# Fitting a nanobody to the active-site face of glutaredoxin

This site poses a problem of mixed chemistry: aromatic rings and a proline sit among arginines and aspartates, so a binder has to bury greasy surface without stranding the nearby charges. The target is a glutaredoxin from Pseudomonadota, and the binder is a nanobody.

Target sequence: MANVTIYSSDYCPFCIRAKQLLTSKSVDFNEINVDGQRERRQEMMEKSGRHTVPQIWIDELHVGGCDELFALEREQKLDALLAK

Starting nanobody: QVQLVESGGGLVQPGGSLRLSCAASGFTFSDDSRYAAGWFRQAPGQGLEAVAAIINSVDFIYYADSVKGRFTISRDNSKNTLYLQMNSLRAEDTAVYYCAAGEFEDESSDYGFQYWGQGTLVTVSS

Backbone model:
């Protein structure tokens, strides 16, 4: 199974949505919560080039946020990426 | 100015039911708007827990595992009100329940729930 990392907030609806999709596929993802964590948010911005949560990686691939994750699912590409 | 006002909390016995209401003003629950709305709860000494949520723009409904099959989130657009129907209540459901909502310009936005109510207390006790 691939190594999945998500930067998230407890108060972000799209973080909730993204995590539910990953959980539905039995992914044991690594969650990095950025609430009140300035250094973690800065790390996310440096790694992703974006300032918003969620930000998701599958192994070394930066997928993007919730919309990009669900686009992979709609295109039937997400399962193959997760199976690596 | 957006306001969310919760009501419907109170004391109820285990196994009982309550319906929480969240009346919104300055914010509209409609089929044409892009919004998220939901219920959070905080038990004494605990952090906030998301109980149920709707993201209207993507037809997404979330329930925490602890409430699945017992709680139902819904809305009545004509009354601009969000509901949480709570059935088969347990002692561990005792908490202050908060209504929260947010509007989105960007579907991948990290904006949290921007607007919060004051909370309504639910106590499940014999």
């Amino acid at each position: 199974m691939a190594n999945v990392t998500i930067y998230s907030s407890d108060y972000c609806p799209f973080c909730i949505r993204a995590k539910q999709l990953l959980t539905s596929k039995s992914v044991d993802f690594n969650e990095i919560n950025v609430d009140g964590q300035r250094e973690r948010r800065q790390e996310m911005m440096e790694k992703s080039g974006r300032h918003t949560v969620p930000q998701i990686w599958i192994d070394e691939l930066h997928v993007g946020g919730c919309d990009e994750l669900f686009a992979l699912e709609r295109e039937q590409k997400l399962d193959a990426l997760l199976a690596k | 100015q957006v306001q969310l006002v919760e009501s419907g909390g109170g004391l109820v016995q285990p196994g009982g039911s309550l319906r929480l209401s969240c009346a919104a003003s300055g914010f509209t629950f409609s089929d044409d708007s892009r919004y998220a709305a939901g219920w959070f709860r905080q038990a004494p000494g605990q952090g906030l827990e998301a109980v149920a949520a709707i993201i209207n723009s993507v037809d997404f409904i979330y329930y925490a595992d602890s409430v699945k099959g017992r709680f139902t989130i819904s809305r009545d657009n004509s009354k601009n009100t969000l509901y949480l129907q709570m059935n088969s209540l347990r002692a561990e459901d005792t908490a202050v329940y908060y209504c929260a909502a947010g509007e989105f310009e960007d579907e991948s936005s990290d904006y949290g729930f921007q607007y919060w109510g004051q909370g309504t207390l639910v106590t499940v006790s014999s």

Nothing here has been assayed; structures and effects on binding are all model predictions. Numbering runs sequentially along each chain, without an antibody scheme. Each variant edits the best design so far and is compared with it.

## D to S at position 110, G to I at position 112

In the binder's CDR3, D110 forms a salt bridge with target R41 and rests against T52 and V53. Binder G112 grazes target Y11, C12 and P13.

For this variant, predicted binding deteriorates. The model cannot place it reliably. Losing the salt bridge could be costly, but the two edits cannot be separated.

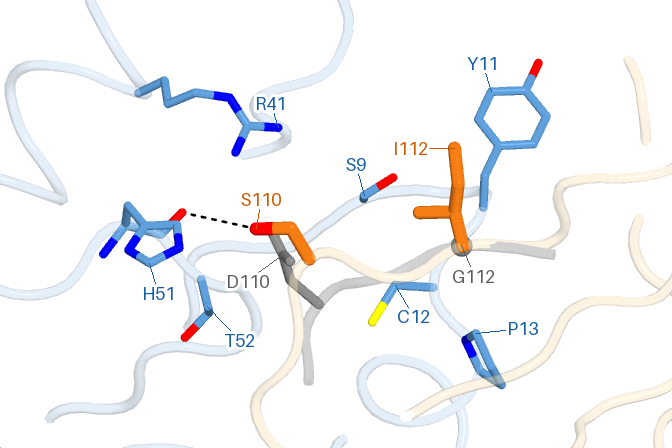
D to S at position 110 and G to I at position 112, with old side chains gray, new ones orange and target residues, including Y11, R41 and T52, blue. Dashes in these pictures mark polar contacts in a single prediction; the text counts only contacts that most of the models share.

## G to Y at position 112

Here a large ring replaces the binder glycine that skims target Y11, C12 and P13.

The predicted outcome for target engagement is a loss. No dependable pose emerges; perhaps the starting CDR3 cannot accommodate the ring.

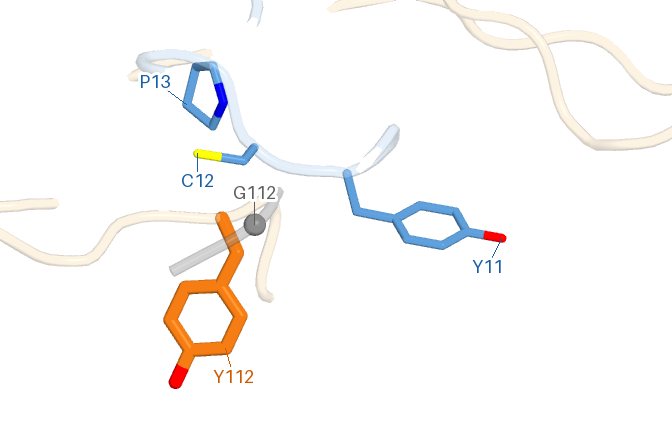
G to Y at position 112, beside target Y11, C12 and P13.

## G to V at position 102, F to I at position 104

Binder G102 has no stable target contact, while its CDR3 neighbor F104 lies against target P13 and F14.

Predicted binding after these edits improves, and both carry forward. V102 brushes target P13, and I104 keeps only the F14 contact. The contacts alone do not explain the gain, though the pair may reshape the loop.

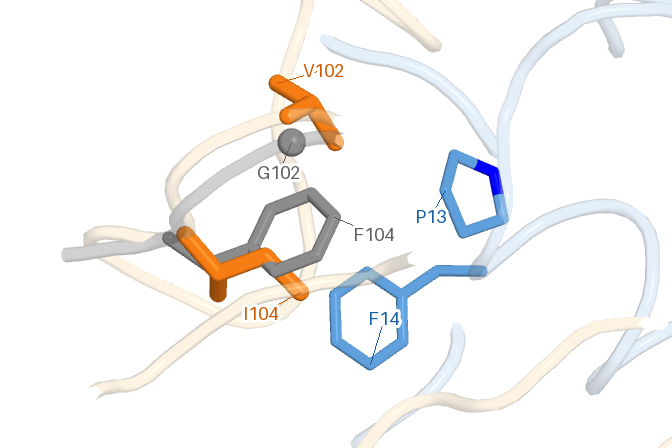
G to V at position 102 and F to I at position 104, with target P13 and F14.

## E to V at position 107, F to P at position 113

In CDR3, E107 just reaches target D67. Binder F113 covers target Y11 and P13 and makes a backbone-to-backbone hydrogen bond with Y11.

Modeling suggests that the binder loses much of its affinity, and its placement becomes uncertain. Proline is a plausible culprit, lacking both an aromatic ring and a backbone NH, but the valine may contribute.

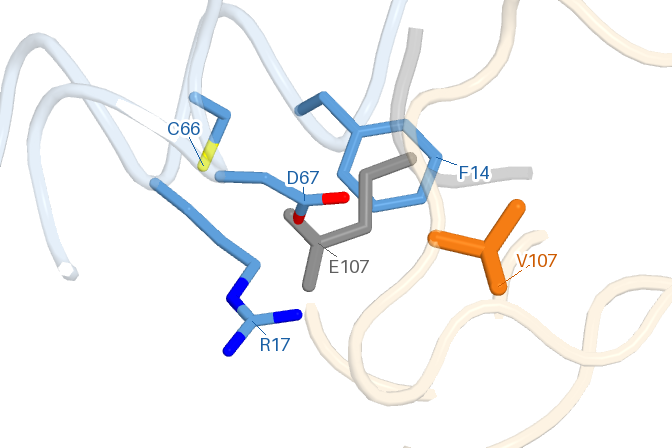
E to V at position 107, with target F14, R17 and D67.

## G to I at position 112

Binder G112, still in faint contact with target Y11, C12 and P13, receives a branched hydrophobic side chain.

This is a predicted improvement on the best design so far, and it is kept. I112 settles against target Y11 and C12, and binder Y111 gains contact with target F14. The extra buried nonpolar surface probably helps. Isoleucine's earlier failure may therefore reflect the accompanying serine or the original residues at 102 and 104.

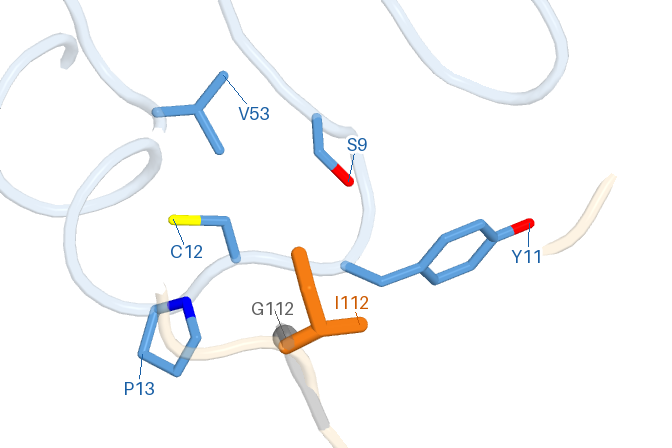
G to I at position 112, with target Y11, C12 and P13.

## E to R at position 107, D to L at position 110

Binder E107 now has no lasting contact, while D110 still pairs with target R41 and touches T52.

Engineered into the best design so far, these edits greatly loosen predicted binding. There is no trustworthy pose, but removing two acids and adding a positive charge plausibly disfavors an approach to target R41.

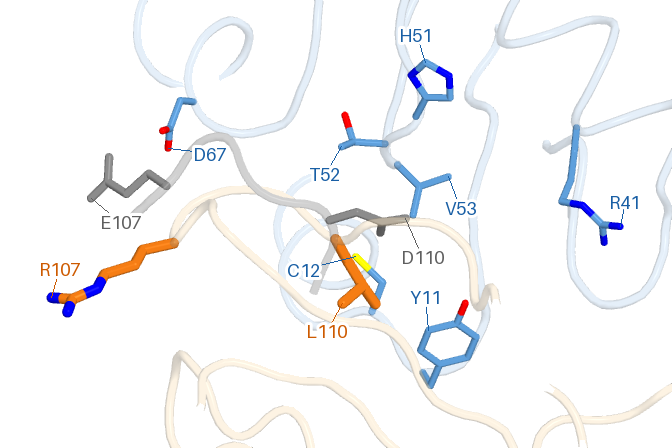
E to R at position 107 and D to L at position 110, with target R41, T52 and D67.

## Y to F at position 111

This edit removes only the hydroxyl from Y111, the CDR3 residue leaning on target F14.

For this variant, binding is expected to deteriorate sharply. F111 still meets target F14, although binder F60 loses target I16. The hydroxyl may help orient the loop, but the local contacts leave so large a drop unexplained.

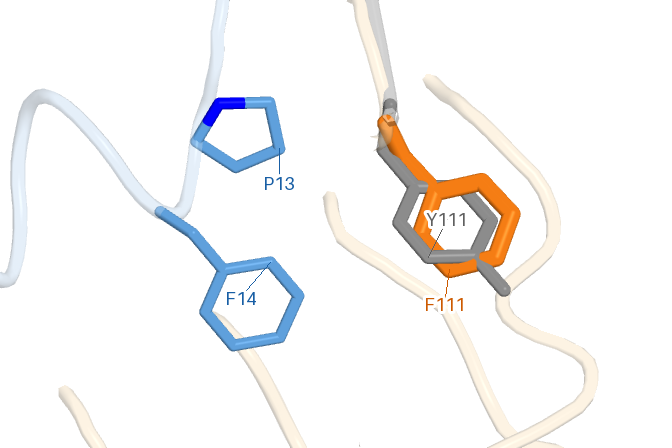
Y to F at position 111, beside target P13 and F14.

## I to L at position 104, I to Y at position 112

Binder I104 touches target F14, and binder I112 sits against target Y11 and C12.

The computed outcome for engagement is an improvement, so both edits stay. L104 retains target F14. Y112 spreads across target S9, Y11 and V53 and hydrogen-bonds to R41, which loses its salt bridge to binder D110.

A ring with a polar tip seems suited to this mixed patch, although leucine may share the credit. Since tyrosine fares worse than glycine in the starting design, its value apparently depends on the residues at 102 and 104.

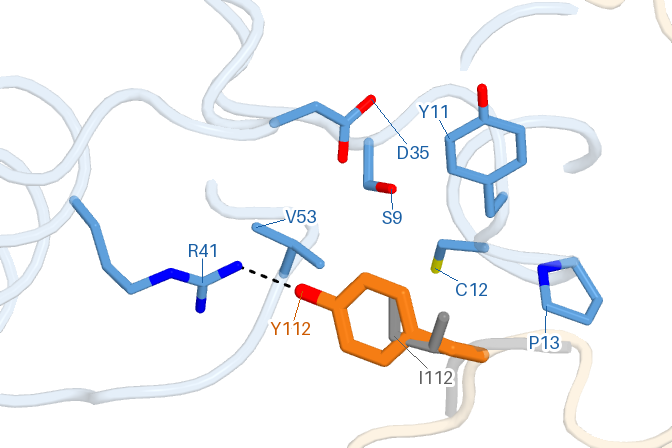
I to Y at position 112, with target S9, Y11, R41 and V53.

## N to S at position 56, Y to I at position 112

N56 in CDR2 makes no consistent target contact. Binder Y112 engages target S9, Y11, V53 and R41.

Predicted binding after these edits is greatly reduced. S56 also lacks a steady contact, while I112 reaches only target Y11 and C12. Losing tyrosine's reach and hydrogen bond is the likelier cause, though an indirect effect of serine remains possible.

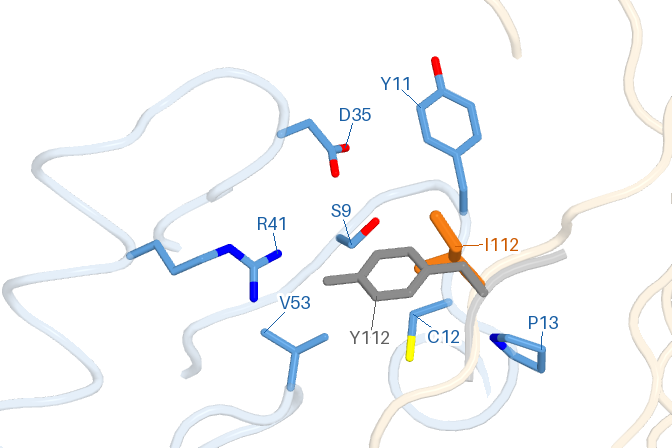
Y to I at position 112, with target Y11, C12 and R41.

## D to N at position 110, F to W at position 113

Binder D110 now contacts only target T52. Binder F113 holds target Y11 and P13.

Modeling suggests a large loss of affinity. N110 adds a hydrogen bond to target T52 and W113 preserves phenylalanine's contacts, but binder Y112 loses target S9 and its bond to R41. Either edit could be displacing the tyrosine between them.

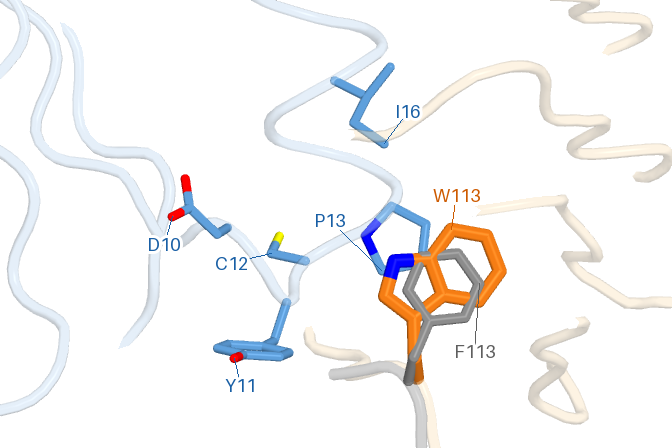
F to W at position 113, with target Y11, P13 and I16.

## I to Y at position 55

I55 in CDR2 nestles among target P13, F14 and R17.

Tyrosine here is a large predicted regression from the best design so far. The model finds no convincing arrangement, possibly because the long, flat ring does not fit the space that isoleucine fills.

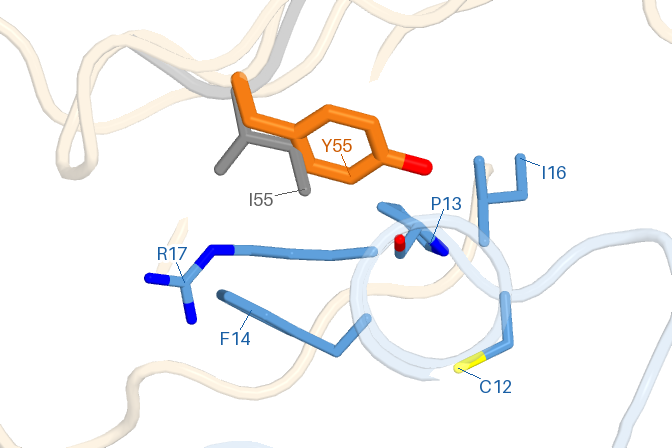
I to Y at position 55, laid onto the earlier design's pose, with target P13, F14 and R17.

## Y to D at position 112

A short acid replaces the binder tyrosine that spans target S9, Y11 and V53 and bonds to R41.

Built into the best design so far, the edit severely weakens modeled binding. D112 hydrogen-bonds to target S9 and touches Y11, but misses V53 and R41. Aspartate is probably too short to exploit its charge here.

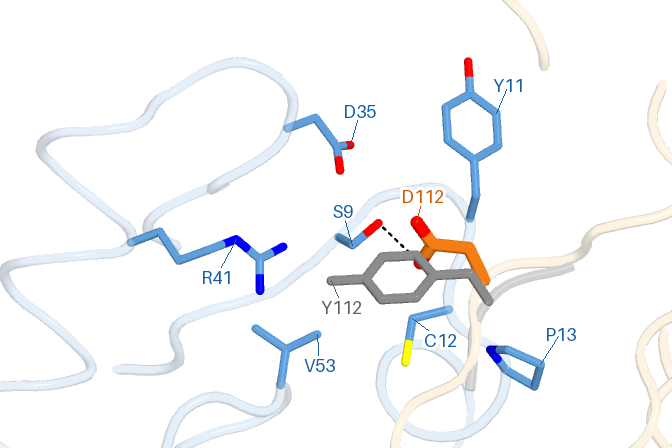
Y to D at position 112, with target S9, Y11, D35 and R41.

## V to Q at position 58, F to E at position 60

Both CDR2 residues lie against target R17, and F60 also covers target I16 and Q20.

For this variant, predicted binding deteriorates greatly. Q58 hydrogen-bonds to target R17, E60 forms a salt bridge with it, and the backbone of binder I61 bonds to target Q20. However, position 60 gives up I16 and Q20, and binder I55 loses target F14. Polar bonds must compete with water, and these probably cannot repay the lost packing.

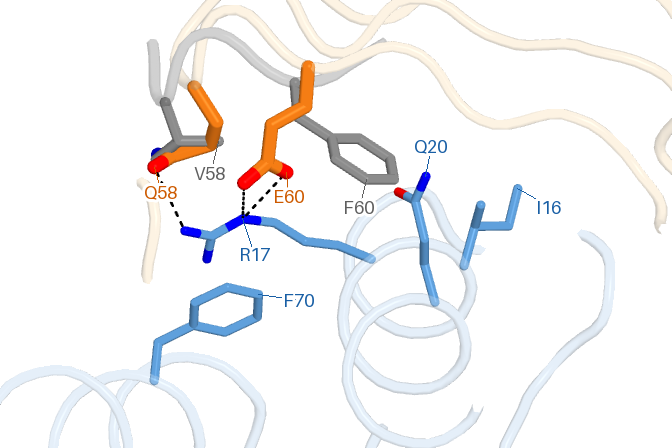
V to Q at position 58 and F to E at position 60, with target I16, R17 and Q20.

## F to V at position 113

A smaller hydrophobe replaces binder F113, whose ring covers target Y11 and P13 while its backbone bonds to Y11.

The predicted outcome for engagement is a heavy loss. No reliable complex results, which suggests that hydrophobicity without the ring's size and shape is insufficient.

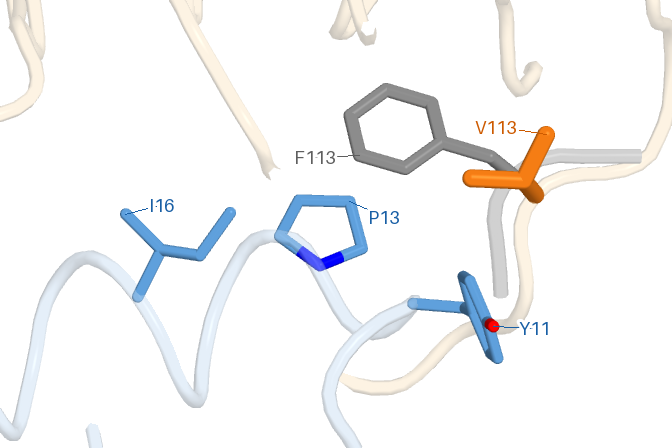
F to V at position 113, laid onto the earlier design's pose, with target Y11, P13 and I16.

## I to L at position 55, Y to G at position 112

Binder I55 contacts target P13, F14 and R17, while binder Y112 contacts target S9, Y11, V53 and R41.

Computed binding after these edits falls steeply, leaving the pose unresolved. Deleting the tyrosine side chain is an obvious suspect, but leucine's different branching may also matter.

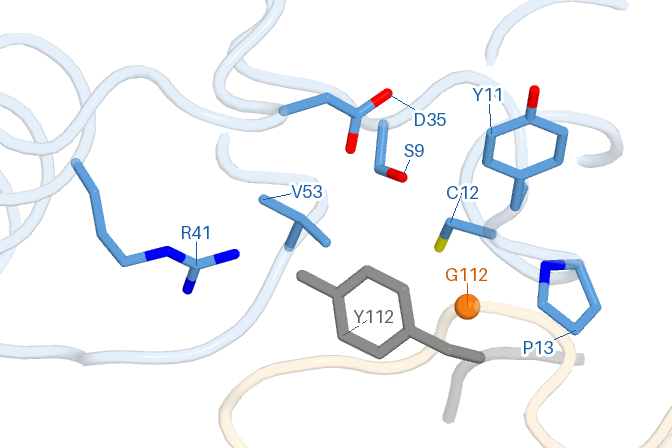
Y to G at position 112, with target S9, Y11, R41 and V53.

## F to S at position 113

This edit puts a small polar group where the binder's ring meets target Y11 and P13.

Modeling suggests that affinity drops sharply, with no credible bound position. Serine could still make the backbone hydrogen bond, so the missing ring is the likely problem.

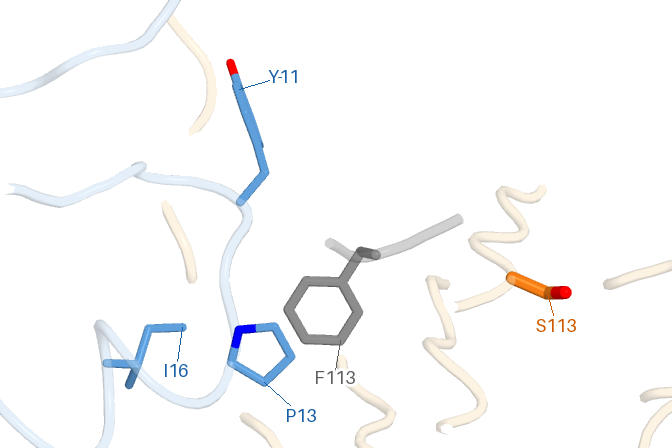
F to S at position 113, laid onto the earlier design's pose, with target Y11, P13 and I16.

## F to R at position 113

A long, charged side chain replaces the same binder ring over target Y11 and P13.

The prediction is a large regression from the best design so far. The pose is again uncertain; presumably arginine's bulk cannot offset the cost of putting charge on a largely nonpolar patch.

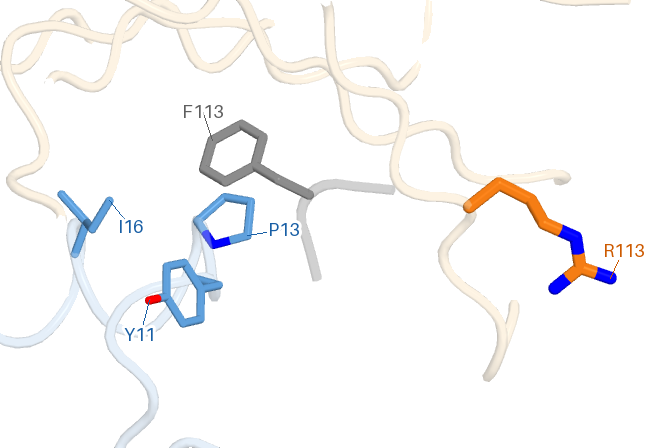
F to R at position 113, laid onto the earlier design's pose, with target Y11, P13 and I16.

## The resulting design

The overall best carries G to V at position 102, F to L at position 104 and G to Y at position 112. Its predicted binding is far better than the starting design's, with moderate confidence in the modeled interface.

Final sequence: QVQLVESGGGLVQPGGSLRLSCAASGFTFSDDSRYAAGWFRQAPGQGLEAVAAIINSVDFIYYADSVKGRFTISRDNSKNTLYLQMNSLRAEDTAVYYCAAVELEDESSDYYFQYWGQGTLVTVSS

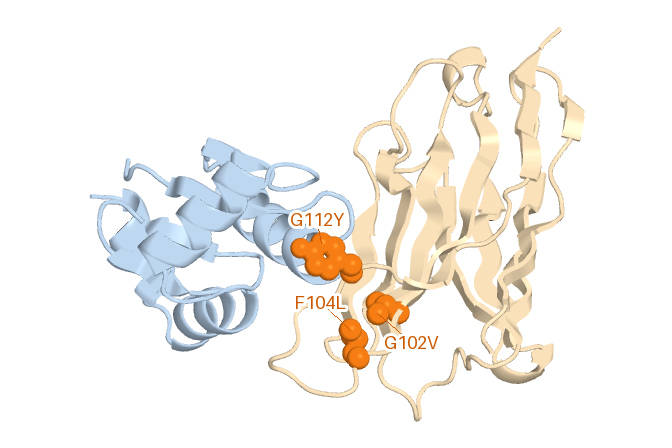
The whole final complex, with the target pale blue, the binder pale orange and side chains that differ from the start as orange spheres.

## What this target wants from a binder

The predictions favor aromatic coverage of target Y11, P13 and F14 by CDR3. Binder F113 supplies a ring and a backbone hydrogen bond, Y111 does much better with its hydroxyl, and Y112 combines packing with a bond to target R41. That last preference appears alongside the aliphatic V102 and L104, so treat those three as a set.

In CDR2, the models favor keeping I55, V58 and F60 hydrophobic against the target helix from P13 to Q20. Binder A36, L48, Y62 and W116 add packing but are untested. Keeping binder D110 is prudent, although it is only ever edited with another position.

The predictions argue against small or charged residues at 113, a short acid at 112, tyrosine at 55, and trading CDR2 packing for polar bonds.